# Side chains at the interface: a minibinder for a Uma2 family endonuclease

A tryptophan, with its broad indole ring, sits on a strand of our target, a Uma2 family endonuclease from Cyanophyceae. What should a 66-residue helical minibinder offer the surface around it?

Target sequence: MITGNYELAEHRVICKNVSWQIFEQLLTELGEDRSTRLAYDDGTLEIMTPLGPHENNNRFIERLIGAIADELNLTIKTFGSLTLKRETRLKGAEPDSCYYLQNEPLVRHKQTINLDHDPPPDLVLEIDITSGSLDKRPIYAALGVPELWRYNGQKL

Starting binder: MFVAYSIAKKILRALARKGLIPKKHLKEYIQWLKDNKDENGEVDFKKFLSFLAEVMKKYKAEDFNQ

Predicted complex (target, then binder):
Amino acid sequence: MITGNYELAEHRVICKNVSWQIFEQLLTELGEDRSTRLAYDDGTLEIMTPLGPHENNNRFIERLIGAIADELNLTIKTFGSLTLKRETRLKGAEPDSCYYLQNEPLVRHKQTINLDHDPPPDLVLEIDITSGSLDKRPIYAALGVPELWRYNGQKL
Amino acid sequence: MFVAYSIAKKILRALARKGLIPKKHLKEYIQWLKDNKDENGEVDFKKFLSFLAEVMKKYKAEDFNQ
């Protein structure tokens, strides 16, 4: 039990023995206008709800990346959270943030991304203040994302 | 992913000009780059970004307490 001045940054629930079909039904029923983020790996489902500290850290890193991109004259396209998934690999996730740099020209004018027809993000950011999260490295590897950054509120 | 020392130093100077990190400690931050560059004259970009995040948090805290 944490006491004193600590503040919870996110809630996570882990459900096991969840079929891919149930995962897809959840995505459909919850819709796109929500704060929750889902991740799925071969029967294991994580539902994460970000709170203030989680969101503040997400914005902080995003601003830092933006300032560096501006300084380097790099064109960057960001999507907030996208649902990235591959049924054939039974893996999916909705990152806290994702960034297109090298692949930016290919998605420059798109509003949504479908990995069957579009390239994956060049970089994914995960904010993880609370320990015990589902390991996202195998998920993003299967989705073709070359770079995953995990920020714990202090270090990447 | 790696960044050349010269580029990382340029980034530090630019962030200082923008007021995102304190100018008066710039020599210390450049020393950090020297201490953390590898045999190829490069710095791990993720490690560099983590360092910048720490510096910016500390700078905001000092401003708040003054």

Nothing here is measured: structures and binding outcomes alike are computed. Each trial is compared with the baseline, the best design so far. We begin from a binder that has no reliable placement on the target.

## Trial 1: L15M and L52K

Can you tell me whether L15M and L52K affect binding?

Result: They seem to, as predicted binding weakens. Methionine keeps position 15 in the binder's helix 1 hydrophobic, while lysine puts a charge in helix 3. Neither design docks convincingly, so contacts cannot explain the decline.

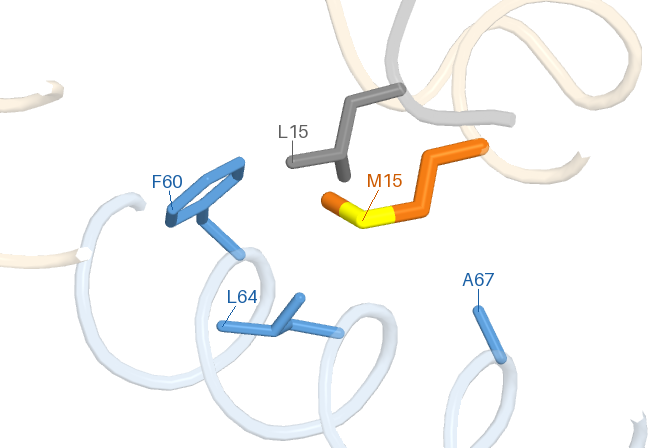
L15M, with the old binder laid onto the new pose, the old side chain gray, the new one orange, and target residues F60, L64 and A67 blue. Here and below, any dashes link polar atoms that lie close in one sampled model; only those that persist from model to model count as bonds in the text.

## Trial 2: K18Q and K46Y

Does the variant with K18Q and K46Y lose affinity?

Result: Yes, it is predicted to. Each swap removes a positive charge, one from helix 1 and one from helix 3. The binder's placement remains uncertain, and so does the cause.

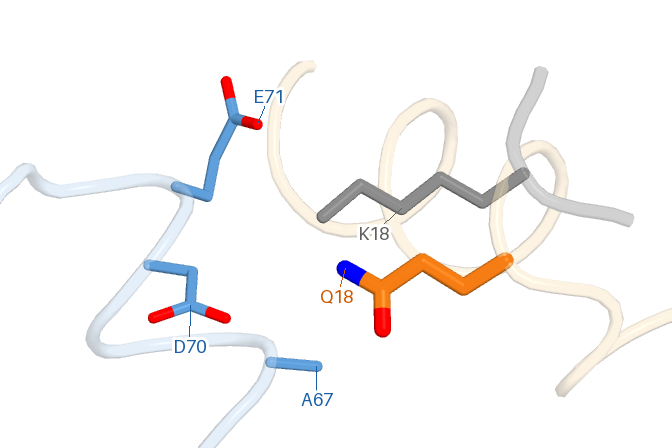
K18Q with target residues A67, D70 and E71.

## Trial 3: M1F and E54D

In which direction do M1F and E54D push binding?

Result: Downward, by prediction. The binder's first residue becomes aromatic, and an acidic side chain in helix 3 shortens. Aspartate generally suits helices less well than glutamate, but we have no dependable contacts to interpret.

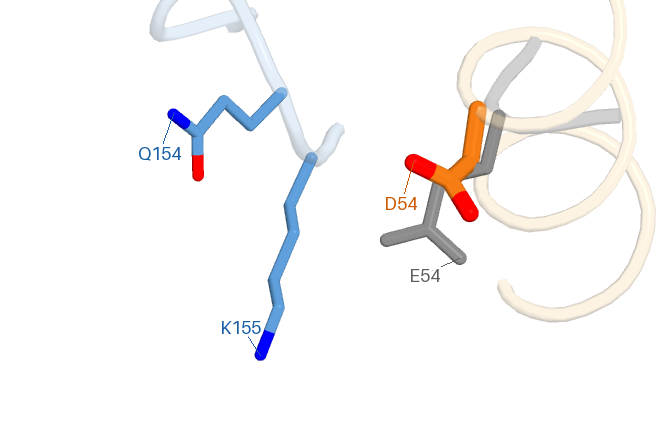
E54D with target residues Q154 and K155.

## Trial 4: L20M and S50T

Tighter or looser binding after L20M and S50T?

Result: Tighter, as modelled, and the binder now takes a definite position. Its loop residue M20 rests on the target's A67. In helix 3, T50 lies against the target's K155 and hydrogen-bonds to the backbone of neighbouring L156. Threonine keeps serine's hydroxyl and adds a methyl group, which may suit this double role, though either swap could supply the gain. Both enter the baseline.

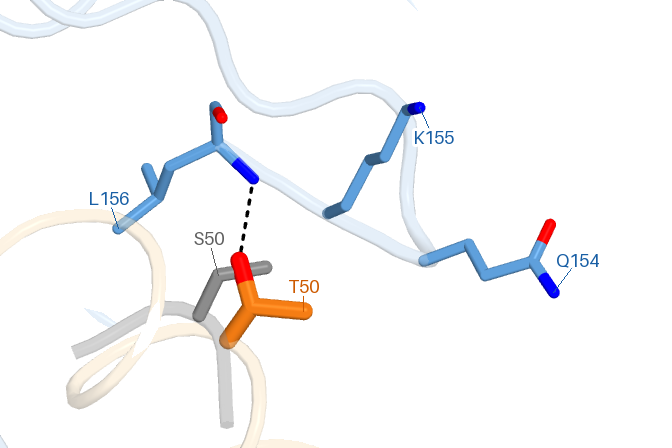
S50T with target residues Q154, K155 and L156.

## Trial 5: M20H and F45L

Do M20H and F45L affect how the binder holds the target?

Result: They seem to: computed binding weakens. In the baseline, M20 meets the target's A67, and F45 in helix 3 covers the target's I68 and W149. The variant has no trustworthy pose, perhaps because polar histidine and smaller leucine match these nonpolar surfaces less well.

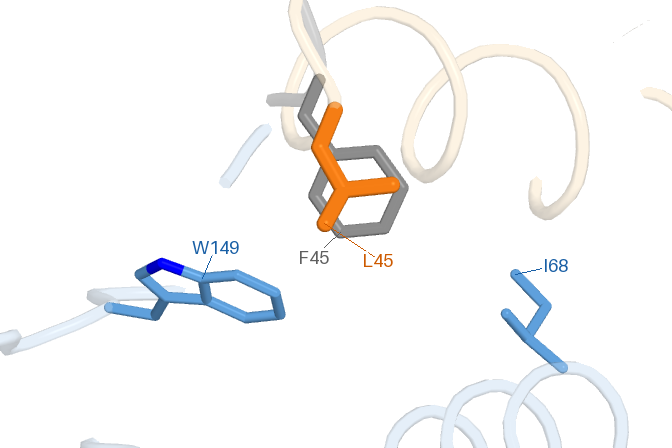
F45L with target residues I68 and W149.

## Trial 6: M56W and K57L

Is affinity lost with M56W and K57L?

Result: Yes, predicted affinity falls. Before the swaps, M56 in helix 3 touches the target's F60 and L64. The binder's K57 lies along that same phenylalanine and hydrogen-bonds to the target's N57, Y151 and G153 backbone. Afterward, docking is uncertain. Leucine's side chain cannot make those bonds, and tryptophan may be too bulky.

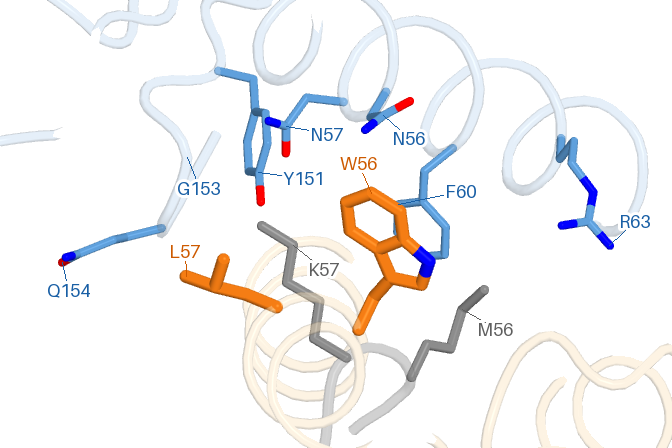
K57L and M56W with target residues including N57, F60, Y151 and G153.

## Trial 7: I11L and K46R

Which way do I11L and K46R move binding?

Result: Downward, in the prediction. The baseline sets I11 of helix 1 against the target's I68, and K46 against the target's W149 and L156. Both swaps are conservative, yet the clear pose disappears. Shape may matter: leucine branches differently, and arginine ends in a broader group.

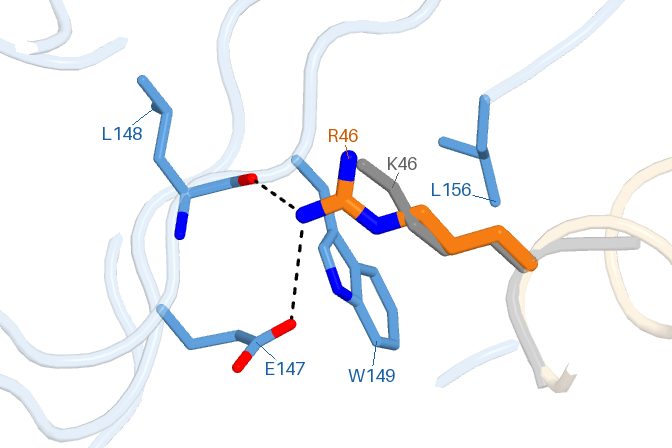
K46R with target residues E147, L148, W149 and L156.

## Trial 8: M20E and L49Y

Is binding tighter or looser with M20E and L49Y?

Result: Much looser, as computed, with no settled placement. In the baseline, L49 of helix 3 nestles among the target's L64, W149 and L156, where tyrosine's rigid ring and hydroxyl may fit poorly. Glutamate also brings a charge to the position that touches the target's nonpolar A67. Either could be costly.

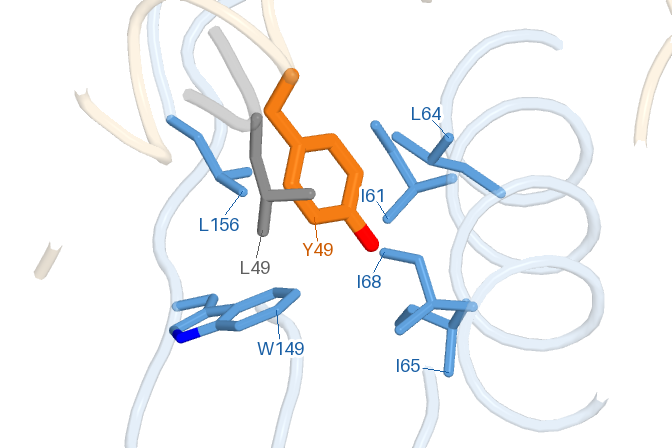
L49Y with target residues including L64, I68, W149 and L156.

## Trial 9: L15M and E54P

Would you say L15M and E54P affect binding?

Result: They seem to: predicted binding weakens sharply. L15 only grazes the target's L64 and A67, and E54 only brushes the target's Q154, so these contacts hardly explain why the pose becomes unreliable. A likelier cause is proline, which lacks the backbone hydrogen needed to keep helix 3 regular.

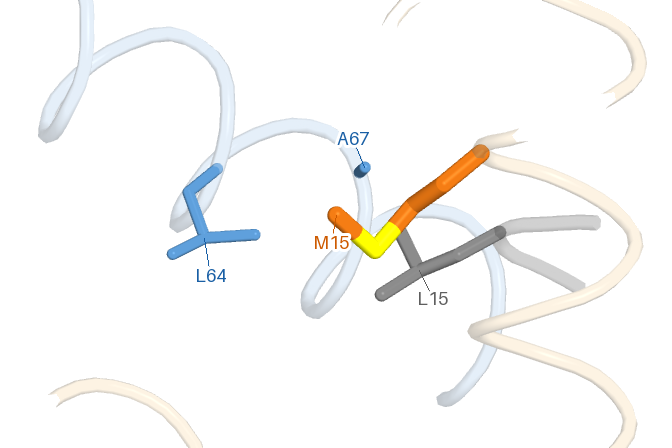
L15M with target residues L64 and A67.

## Trial 10: F45H and K57P

Does the binder lose affinity with F45H and K57P?

Result: Yes, a large loss is predicted, and no convincing pose remains. Histidine offers the target's I68 and W149 a smaller, more polar ring. Proline gives up lysine's hydrogen bonds to the target's N57, Y151 and G153, and may distort helix 3 as well.

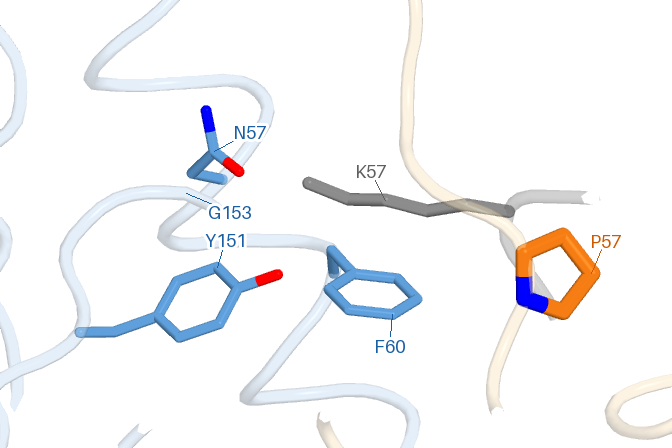
K57P with target residues N57, F60, Y151 and G153.

## Trial 11: A53I and K60E

In which direction do A53I and K60E, both in helix 3, push binding?

Result: Strongly upward, by prediction. Where A53 touches only the target's F60, I53 reaches the target's I61, Y151 and L156, plausibly filling hydrophobic space that alanine leaves empty. The binder's K60 sits near the target's positive R63; E60 removes that likely repulsion and leans on the target's F60.

Elsewhere, the binder's K10 gains contact with the target's E71, while M56 loses the target's F60. We cannot divide the credit between packing and charge. Both swaps join the baseline.

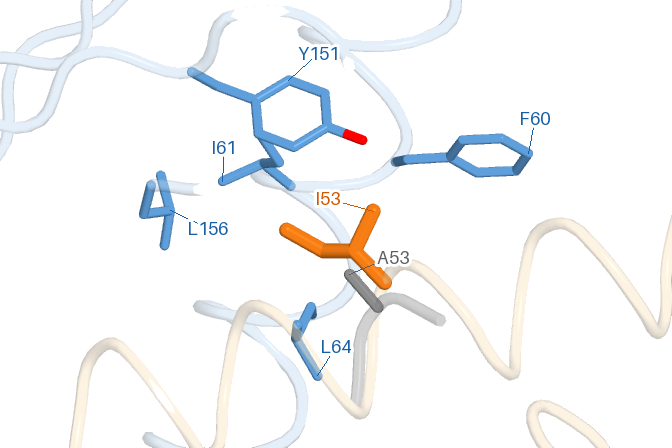
A53I with target residues F60, I61, L64, Y151 and L156.

## Trial 12: L49M and D63L

Tighter or looser after L49M and D63L?

Result: Tighter, in the model. M49 keeps leucine's contacts with the target's L64, W149 and L156 and adds I68, perhaps because its flexible, unbranched chain reaches farther. The binder's I53 and M56 also pick up the target's F60. Binder position 63, in helix 3, makes no lasting target contact before or after, though an indirect effect is possible. Both swaps are carried forward.

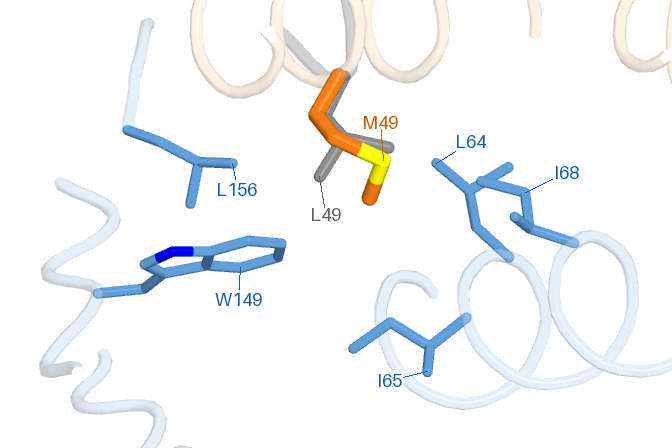
L49M with target residues L64, I65, I68, W149 and L156.

## Trial 13: L15F and L52V

Can you tell whether L15F and L52V change binding?

Result: They seem to: computed binding is far weaker. Both leucines rest on the target's L64. F15 spreads onto the target's A67 and I68 too, while shorter V52 scarcely reaches L64.

The binder's F45, I53 and K57 gain contacts, but R17 loses its salt bridge to the target's E71, and K18 and M20 leave the target's A67. The larger ring may displace its neighbours, so new contacts need not mean a better fit.

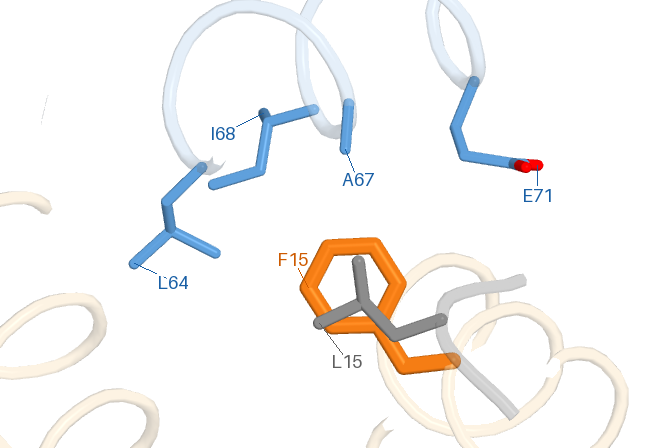
L15F with target residues L64, A67, I68 and E71.

## Trial 14: K18E and I53A

Do K18E and I53A cost the binder affinity?

Result: Yes, predicted affinity drops steeply, and the placement becomes uncertain. Alanine is too short to match the reach of I53 across the target's F60, I61, Y151 and L156. Yet an earlier baseline docks with A53, so K18E may contribute. It replaces a lysine lying on the target's A67 with a negative charge near the target's acidic D70 and E71.

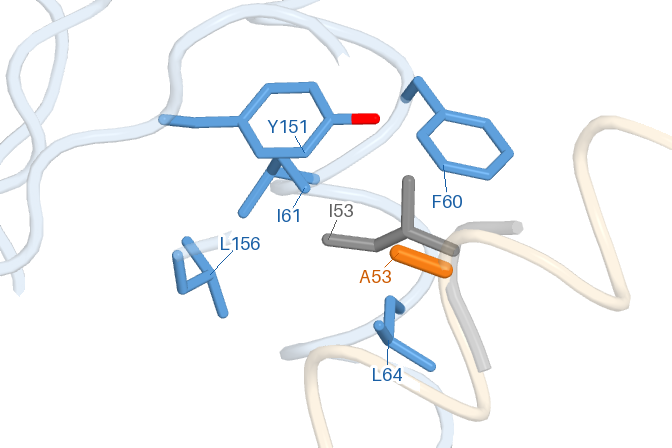
I53A with target residues F60, I61, L64, Y151 and L156.

## Trial 15: M49L and M56L

Where do M49L and M56L send binding?

Result: Far downward, as predicted. Both leucines still touch the target's L64, but position 49 loses the target's I68 and position 56 the target's F60. The binder's I53 also leaves that phenylalanine, and I7 and I11 part from the target's L72. Since both swaps preserve hydrophobic character, reach and flexibility probably make the difference.

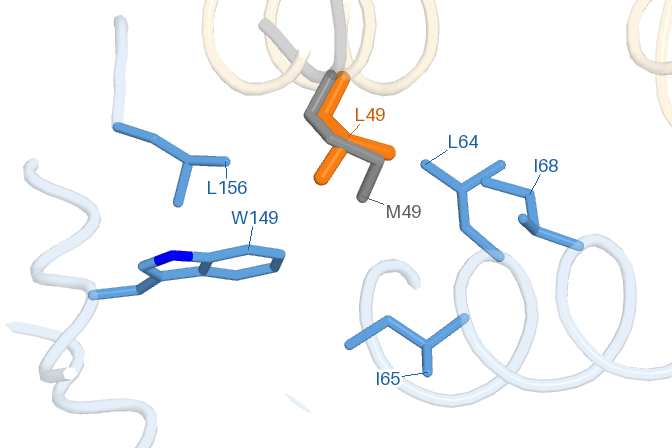
M49L with target residues L64, I65, I68, W149 and L156.

## Trial 16: I7L and L15Q

Does binding tighten or loosen with I7L and L15Q?

Result: It is predicted to loosen greatly. Position 7 in helix 1 keeps its contact with the target's L72. Polar Q15, however, gives up the target's L64 and only skims A67. Although I53 gains the target's L64, R17 loses its salt bridge, and K18 and M20 lose the target's A67. The same losses accompany L15F, suggesting that leucine helps seat this end of helix 1, though neither trial isolates it.

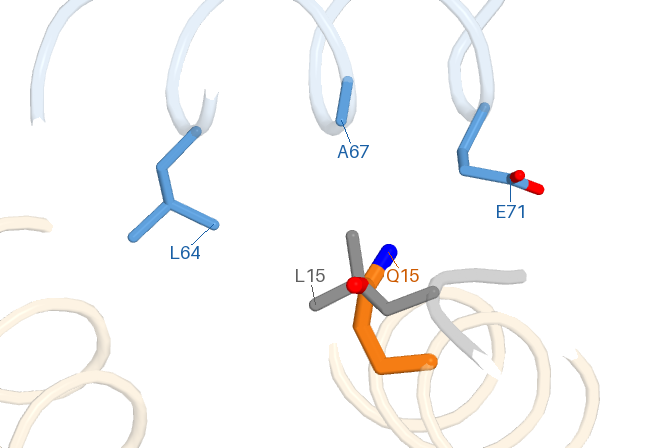
L15Q with target residues L64, A67 and E71.

## What does this target want from a binder?

The best design comes from trial 12. It carries L20M, L49M, S50T, A53I, K60E and D63L, and is predicted to bind far better than the start.

Final binder: MFVAYSIAKKILRALARKGMIPKKHLKEYIQWLKDNKDENGEVDFKKFMTFLIEVMKKYEAELFNQ

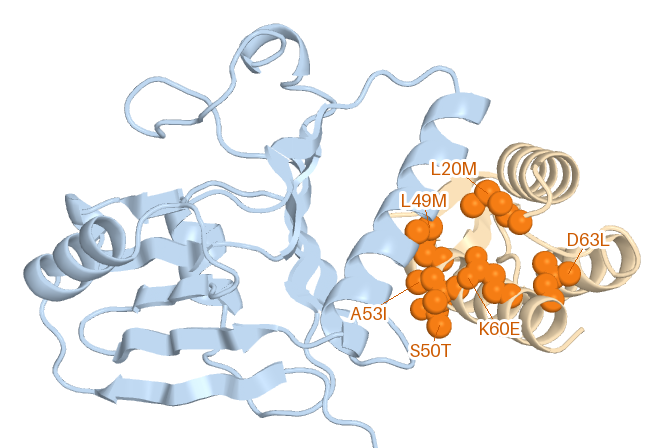
The whole final complex, with the target pale blue, the binder pale orange, and side chains that differ from the start as orange spheres.

The predictions favor a closely fitted hydrophobic face on helix 3. Flexible M49 and M56 and branched I53, supported by F45, K46 and L52, cover the target's F60, I61, L64, I68, W149, Y151 and L156. At the edges they favor polar partners: T50 bonds to the target's L156 backbone, K57 bonds to the target's N57 and Y151, and E60 forms a salt bridge with the target's R63 in the final model.

Along helix 1 and the following loop, they favor nonpolar I7, I11, L15 and M20 against the target's L64, A67, I68 and L72, with the binder's R17 paired to the target's E71.

Because the swaps come in pairs, single-position lessons remain inferences. Still, the predictions argue against proline in helix 3, polar replacements at hydrophobic contacts, and a positive charge beside the target's R63. They also disfavor aromatic bulk at binder positions 15, 49 and 56, and shorter side chains at 49, 52, 53 and 56.